# Varying a minibinder against a stress-response A/B barrel protein

A tryptophan sits on one of the target's helices, its broad indole ring accompanied by nearby methionines and glutamates. From there the binding site runs across a strand bearing an arginine to a more polar helical stretch of serines, glutamine and lysine. This surface belongs to a stress-response A/B barrel domain-containing protein from Chloroflexota.

The target sequence, which may be one domain of the protein: MIRHIFLGKARAEATPEQLEELCAAWRSLVGQVPGLRSLVAGRNISPRDQQYTVALVADLDDMEAWERYMQHPAHVAISQRLTSKLIQSDGRAMVQLVMEGQ

The starting design, a 76-residue minibinder: SLKAEIIYELEVAIDQLQQRLMFLDFKEAHREDLIQASGGKNKKAIKEYYEVREAKPTTRAQIKALKALLKAVKAL

Here is the predicted structure of the unmutated complex.
Amino acid sequence: MIRHIFLGKARAEATPEQLEELCAAWRSLVGQVPGLRSLVAGRNISPRDQQYTVALVADLDDMEAWERYMQHPAHVAISQRLTSKLIQSDGRAMVQLVMEGQ
Amino acid sequence: SLKAEIIYELEVAIDQLQQRLMFLDFKEAHREDLIQASGGKNKKAIKEYYEVREAKPTTRAQIKALKALLKAVKAL
Repeated sequence: MIRHIFLGKARAEATPEQLEELCAAWRSLVGQVPGLRSLVAGRNISPRDQQYTVALVADLDDMEAWERYMQHPAHVAISQRLTSKLIQSDGRAMVQLVMEGQ
Repeated sequence: SLKAEIIYELEVAIDQLQQRLMFLDFKEAHREDLIQASGGKNKKAIKEYYEVREAKPTTRAQIKALKALLKAVKAL
């Protein structure tokens, strides 16, 4: 299993409502993308560190499922309509972890 | 304003190309690992590896061109 983690810093003009719309759109990908097992997303509530303001954790069957996720038309549409508009292009980070025994 | 709208659209376009380049980088590395694991016998992985390598220079050039345009528009 692969765990994909994304962190993003919202643009100054992004509102909490817009960020929640983005997170809800990400969550809606479950059931649309074959091999996407789960997706949690939300705004960072840390009192100590707001370097990133939204986070996403997605669990995928394998690397092939991750490639389907990244290229899926529904995911690409979210990126074009919401992510590119709301999240700073230079304020992003992501990693993929191999999850054993899951 | 028209200037602000153009800047916004350029920023979106650059972001989309940067995401594509990141995906291509990842795919290249993954196919390289598959080739190595097979001792150079995985023909599908070899084909896809070279397809990715052919696509990356074009994508980088598009990003460079749009960034130069964005800089010029911001200076107006």

The binder's first helix faced the site, and every mutation below lay on it. Toward one end, binder residues Y8, V12, D15 and Q16 met the target's S79, Q80, S84, K85 and R92. Further along, binder M22 lay against target M94, binder F23 and F26 shared the tryptophan, W66, and binder H30 and R31 reached target M63 and E67.

A script chose the mutations, and each step was compared with the incumbent, the best design up to that point. All the structures and binding outcomes here were computed, and none was measured in an experiment.

## Step 1: F26→Q

Taken on its own, F26→Q was predicted to disfavor binding. The binder's phenylalanine had rested against target M63 and W66, and with glutamine there the binder could not be placed reliably. A flexible side chain ending in an amide may be a poor partner for that nonpolar surface. The starting design remained the incumbent.

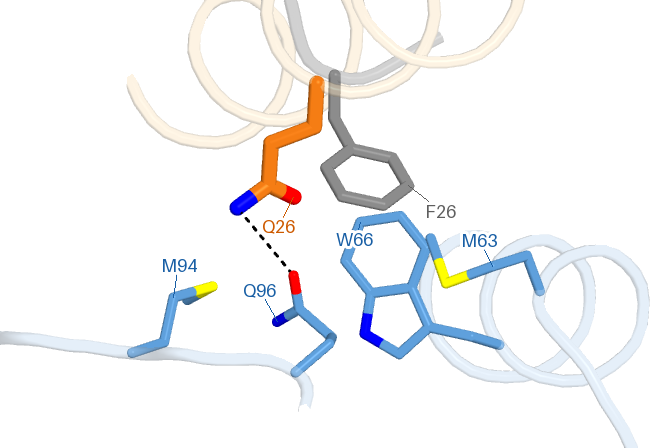
F26→Q beside target M63, W66, M94 and Q96, with the old side chain in gray, the new one in orange and the target's residues in blue. In every panel, a dashed line is a polar contact in that particular model; the text goes by what most predictions agree on, which may be fewer bonds.

## Step 2: D15→H

With D15→H, the binder was expected to hold the target more weakly. The aspartate had touched and hydrogen-bonded to target S84 while forming a salt bridge with target R92. Histidine is bulkier and lacks the negative charge that complements arginine, which may be why no convincing complex emerged. D15 stayed.

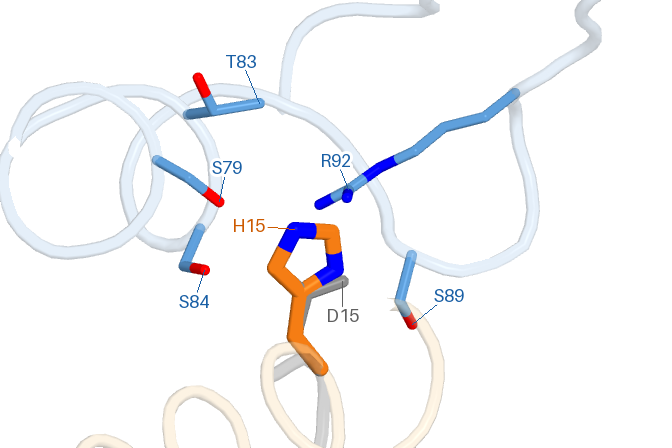
D15→H, with the variant laid onto the earlier design's pose, near target S79, S84, S89 and R92.

## Step 3: H30→L

The computed effect of H30→L on binding was negative. The histidine had leaned on target M63, and leucine would ordinarily be a reasonable neighbor for methionine. Yet the variant had no dependable binding mode, a result the old contact does not explain. The mutation was dropped.

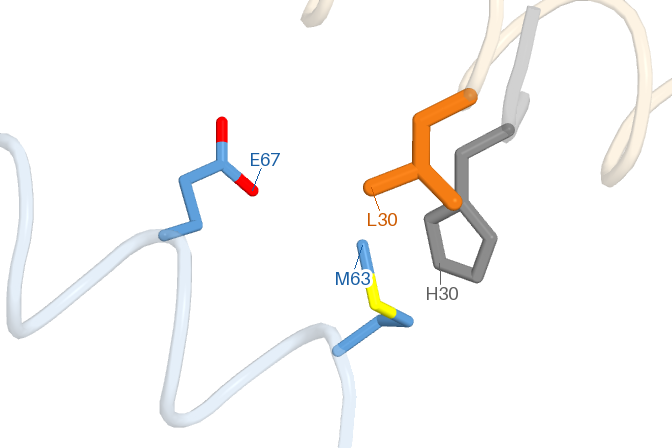
H30→L next to target M63 and E67.

## Step 4: Y8→D

By itself, Y8→D appeared to favor binding in the prediction. The tyrosine had lain against target K85, whereas the aspartate made no consistent contact with the target. The contacts therefore do not account for the gain, although a negative charge near the lysine could offer some attraction at a distance. The D8 variant became the incumbent.

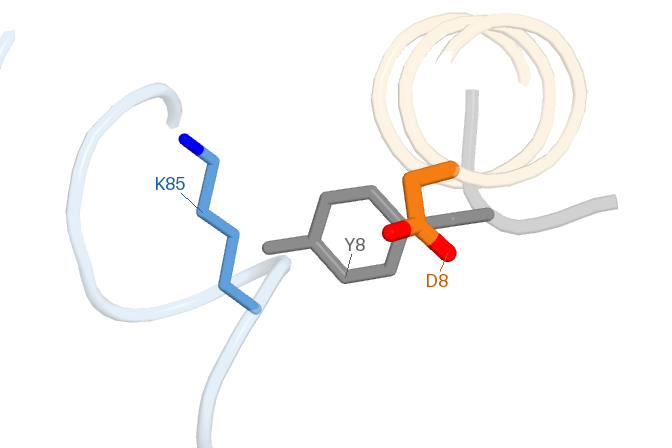
Y8→D near target K85.

## Step 5: Q16→R

Had Q16→R been adopted, the predicted hold on the target would have been far weaker. The glutamine had fitted against target S79 and Q80, with hydrogen bonds to S84 and to both the side chain and backbone of S79. The arginine variant found no well-defined position, perhaps because this spot could not accommodate a longer, charged side chain. The incumbent stood.

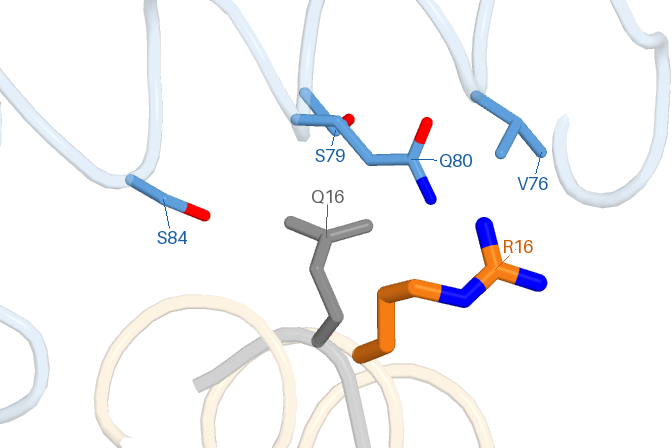
Q16→R among target V76, S79, Q80 and S84.

## Step 6: V12→N

The effect of V12→N on modelled binding was strongly negative. Valine had nestled against target S84 and K85, and asparagine left the binder's placement uncertain. Even polar residues offer carbon atoms to pack against, particularly along a lysine's stem, and a small hydrophobic group probably used them better than an amide could. V12 was kept.

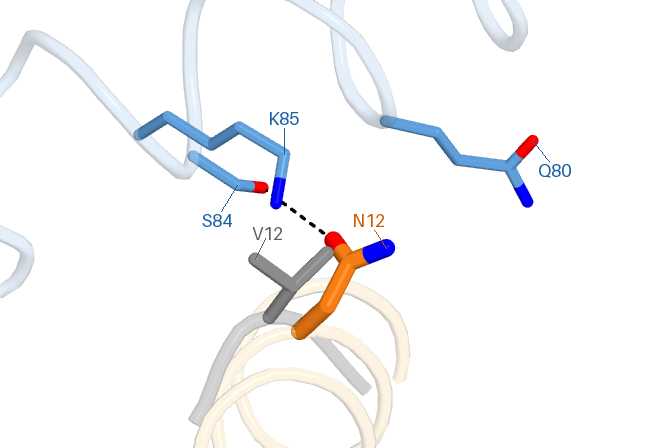
V12→N beside target Q80, S84 and K85.

## Step 7: D15→L

On its own, D15→L was predicted to disfavor binding heavily. Leucine branches much as aspartate does, but it can supply neither the hydrogen bond to target S84 nor the salt bridge to target R92. No reliable complex was obtained, suggesting that shape alone was not enough here. The mutation was discarded.

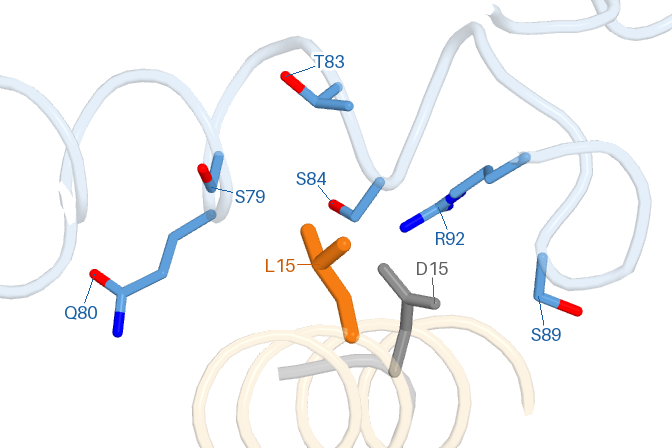
D15→L with target residues including T83, S84, S89 and R92.

## Step 8: F26→M

With F26→M in place, the target was expected to be held about equally tightly. Methionine lay against target W66 as the phenylalanine had, so an aromatic ring seemed dispensable at this position. Elsewhere, binder Q16 lost its hydrogen bond to the backbone of target S79. With no clear advantage to the change, the incumbent kept F26.

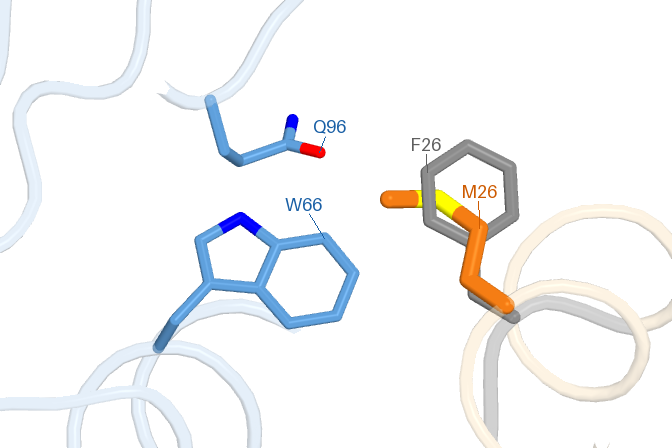
F26→M beside target W66 and Q96.

## Step 9: F23→D

The predicted effect of F23→D on binding was sharply negative. The phenylalanine ring had spanned target W66, E67, M70 and Q71, and without it the binder had no trustworthy placement. Aspartate would cover much less of that surface and bring a negative charge close to E67, and either could have contributed. F23 stayed.

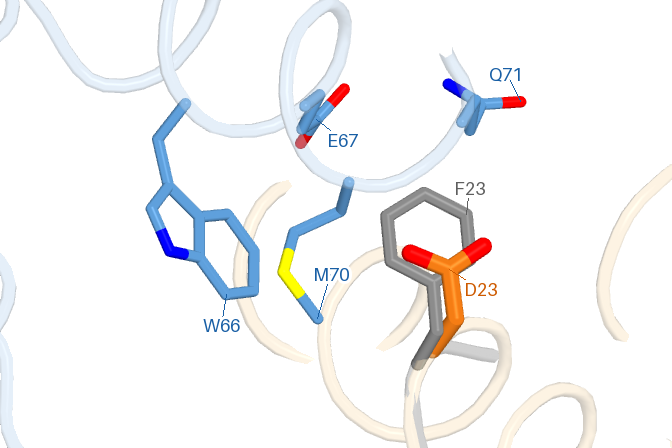
F23→D, with the variant laid onto the earlier design's pose, among target W66, E67, M70 and Q71.

## Step 10: H30→K

Taken alone, H30→K was computed to disfavor binding by a wide margin. In the incumbent, the histidine hydrogen-bonded to target E67. Lysine might seem a natural partner for that glutamate, but the variant did not settle into a credible complex and was set aside. An opposite charge nearby was apparently no substitute for what the compact ring provided.

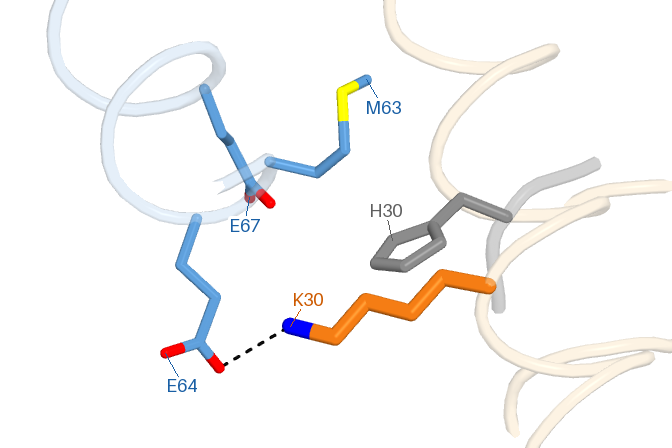
H30→K near target M63, E64 and E67.

## Step 11: H30→F

The effect of H30→F on predicted binding was roughly neutral. The hydrogen bond to target E67 gave way to packing against target M63, in what looked like an even trade. Since lysine had fared poorly, as had leucine in the starting design, a flat ring may be what suited this position. The incumbent retained H30.

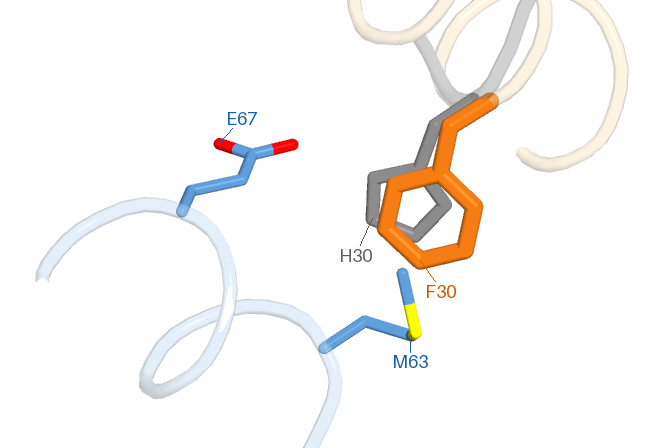
H30→F alongside target M63 and E67.

## Step 12: D15→Q

A binder carrying D15→Q was expected to hold the target far more weakly. Glutamine can still form hydrogen bonds, as the aspartate did with target S84, but it is longer and cannot form a salt bridge with target R92. The variant's position on the target was unresolved, again hinting that charge or reach mattered. It was not carried forward.

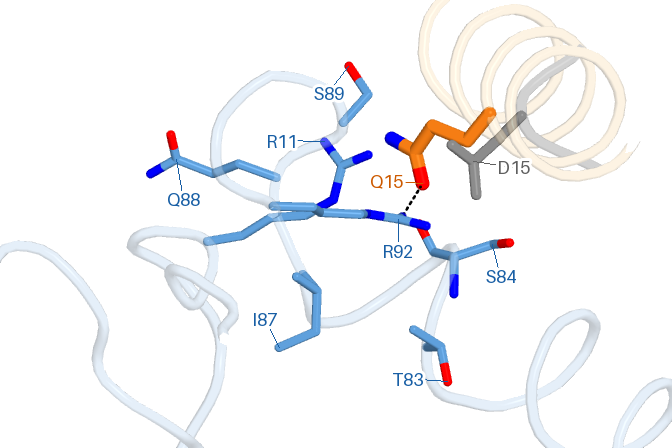
D15→Q with target residues including R11, S84, S89 and R92.

## Step 13: R31→Y

In isolation, R31→Y appeared to disfavor binding in the model. The arginine had formed a salt bridge with target E67 at one end of the interface, and the tyrosine variant could not be positioned with confidence. Loss of that charge pair is the simplest interpretation, though this was the only substitute tried here. R31 remained.

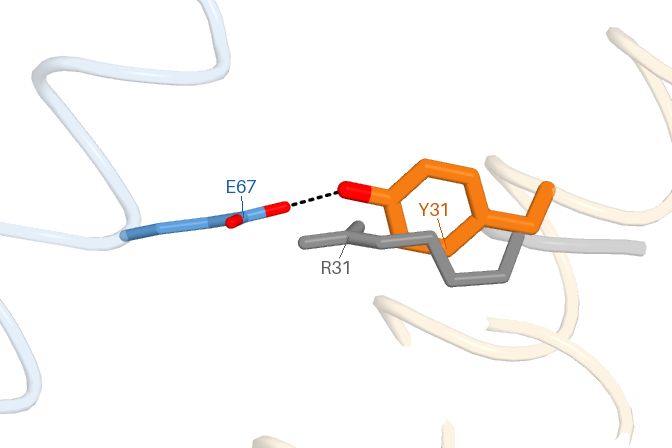
R31→Y near target E67.

## Step 14: Q16→M

With Q16→M, the target was predicted to be held more tightly. Methionine gave up the glutamine's hydrogen bonds to target S79 and S84 but kept the packing against S79 and Q80. Further along the helix, binder K27 gained a contact with target E67.

An interface hydrogen bond must repay the cost of stripping water from its partners, so the amide may have contributed little overall. Methionine could fill a similar space without the charge or extra length of arginine. M16 joined D8 in the new incumbent.

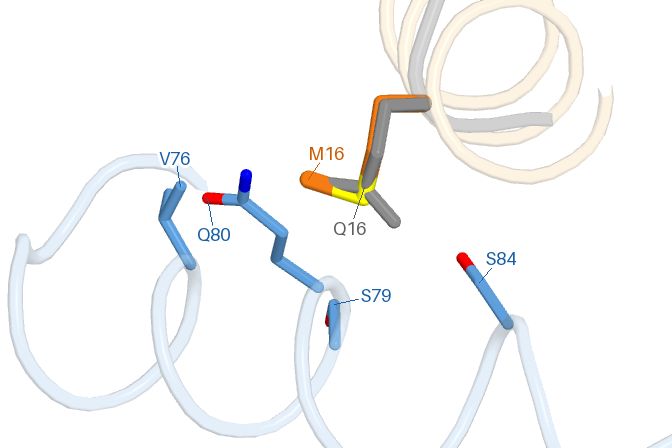
Q16→M among target V76, S79, Q80 and S84.

## Step 15: Q19→K

The modelled effect of Q19→K on binding was negative. The glutamine had hydrogen-bonded to target S84, while lysine only grazed target S79. Besides losing that bond, the mutation put a positive charge in the neighborhood of target R92, which may have been unfavorable. Q19 was kept.

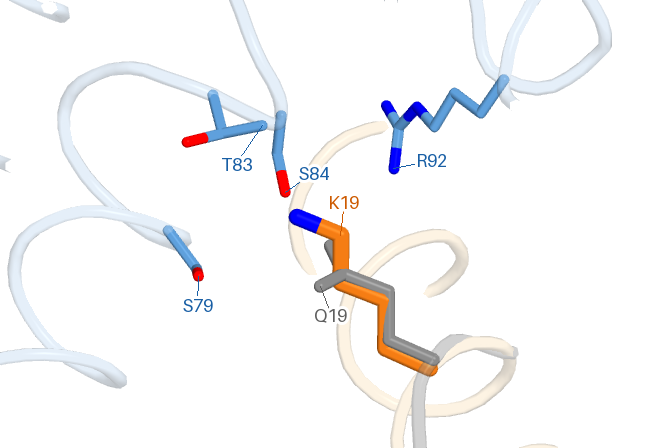
Q19→K near target S79, T83, S84 and R92.

## Step 16: D15→Q in the M16 background

As a single change to the newer incumbent, D15→Q was again predicted to disfavor binding strongly. This time the new contacts could be read. The glutamine hydrogen-bonded to the target's R11, R92 and S84 backbone, and it rested against target S84 and S89.

The salt bridge to R92, however, was gone. Neutral hydrogen bonds apparently could not replace the charge pair, an inference that also fits the histidine and leucine results. The incumbent kept its aspartate.

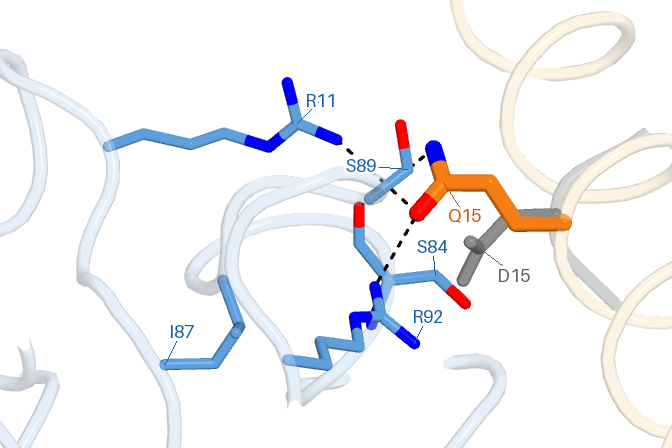
D15→Q among target R11, S84, I87, S89 and R92.

## Step 17: F26→T

Adopting F26→T was expected to tighten the hold on the target. In this incumbent the phenylalanine touched target W66 and Q96, and threonine kept only the contact with W66, so the contacts offer no obvious reason for the gain.

One possibility is that a short side chain, branched close to the backbone, fitted more comfortably beside the indole. That would agree with methionine bringing no benefit and the long, polar glutamine doing harm, although both were tried in earlier backgrounds. T26 was carried forward with D8 and M16.

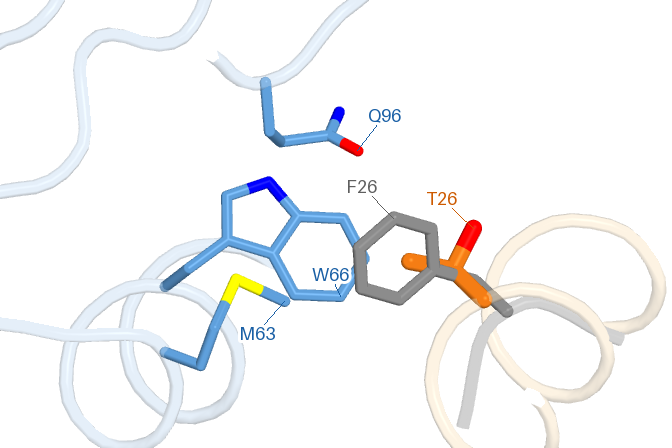
F26→T beside target M63, W66 and Q96.

## Step 18: Q19→Y

The effect of Q19→Y on computed binding was negative. By now the glutamine only brushed target S79, S84 and R92, and tyrosine made similarly faint contact with target R92 and M94. Such light contacts explain little, but a modest, neutral amide may have suited this polar spot better than a bulky ring or a lysine. The incumbent was unchanged.

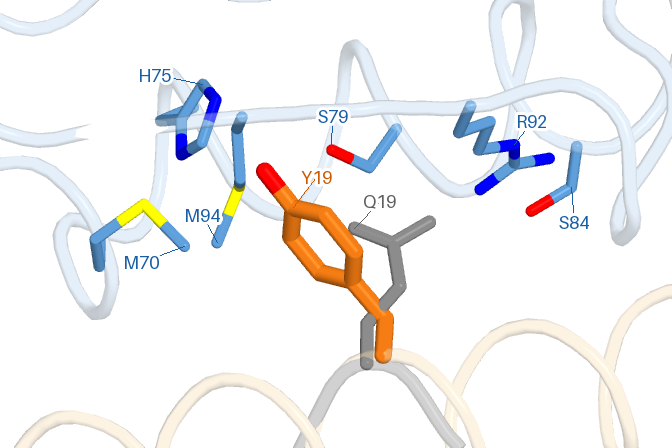
Q19→Y with target residues including S79, S84, R92 and M94.

## Step 19: Q18→D, R20→Y and T26→V

Taken together, Q18→D, R20→Y and T26→V were predicted to favor binding. Binder position 18 had no lasting contact with the target before or after. R20 had none either, and its tyrosine replacement just reached target Q71. Valine sat against target W66 as threonine had.

Valine keeps threonine's branched shape while exchanging a hydroxyl for a methyl, which could suit the indole. The other two mutations made the binder's net charge more negative. None was tested alone, so the gain cannot be assigned to any one of them, and all three were kept.

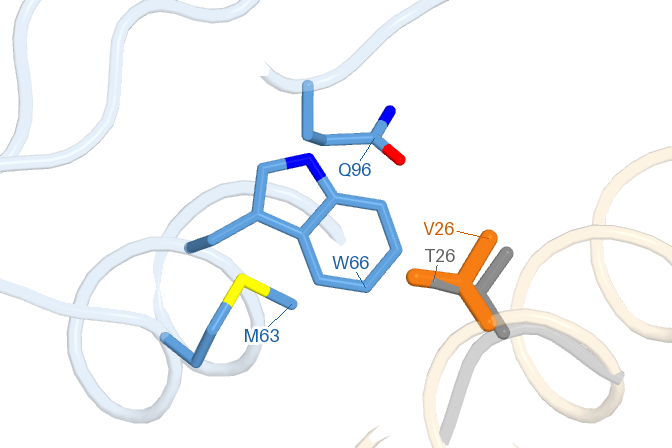
T26→V beside target M63, W66 and Q96.

## The resulting design

The best design of the series came from step 19, and its predicted binding ranked far above that of the start. It differed from the starting sequence by Y8→D, Q16→M, Q18→D, R20→Y and F26→V.

Its sequence: SLKAEIIDELEVAIDMLDQYLMFLDVKEAHREDLIQASGGKNKKAIKEYYEVREAKPTTRAQIKALKALLKAVKAL

The interface was modelled with confidence. Binder V12 lay against target Q80, S84 and K85, and D15 kept its hydrogen bond to S84 and its salt bridge to R92. Binder M16 covered target S79 and Q80, while Q19 hydrogen-bonded to S79 and M22 met M94. Binder F23 and V26 shared target W66, and beyond them H30 touched target M63 while K27 and R31 engaged target E67.

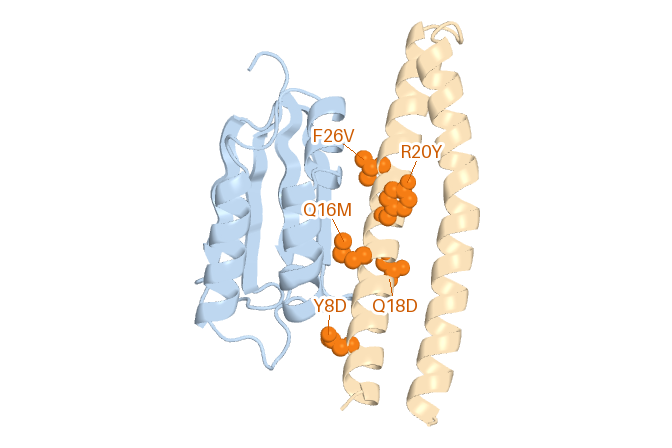
The whole final complex, with the target in pale blue, the binder in pale orange and the side chains that differ from the start as orange spheres.

## What this target wants from a binder

The predictions favored a helix with an aspartate at position 15, paired with target R92 and S84, and a phenylalanine at 23, spread across target W66, E67, M70 and Q71. Every replacement for D15 ranked lower, even a glutamine that made hydrogen bonds of its own, and an aspartate at 23 ranked far lower.

Along the target's polar stretch from S79 to K85, they favored nonpolar packing from a valine at binder position 12 and a methionine at 16, with a neutral glutamine at 19. The substitutions to avoid there were asparagine at 12, arginine at 16, and lysine or tyrosine at 19. At position 8, aspartate was preferred to tyrosine despite making no consistent contact.

Beside target W66, the predictions leaned toward a small, branched residue at binder position 26, either threonine or, as part of a combined change, valine. Glutamine was disfavored there. Position 30 did best with a ring, histidine or phenylalanine, and poorly with leucine or lysine. At 31, they favored an arginine that could pair with target E67 over a tyrosine.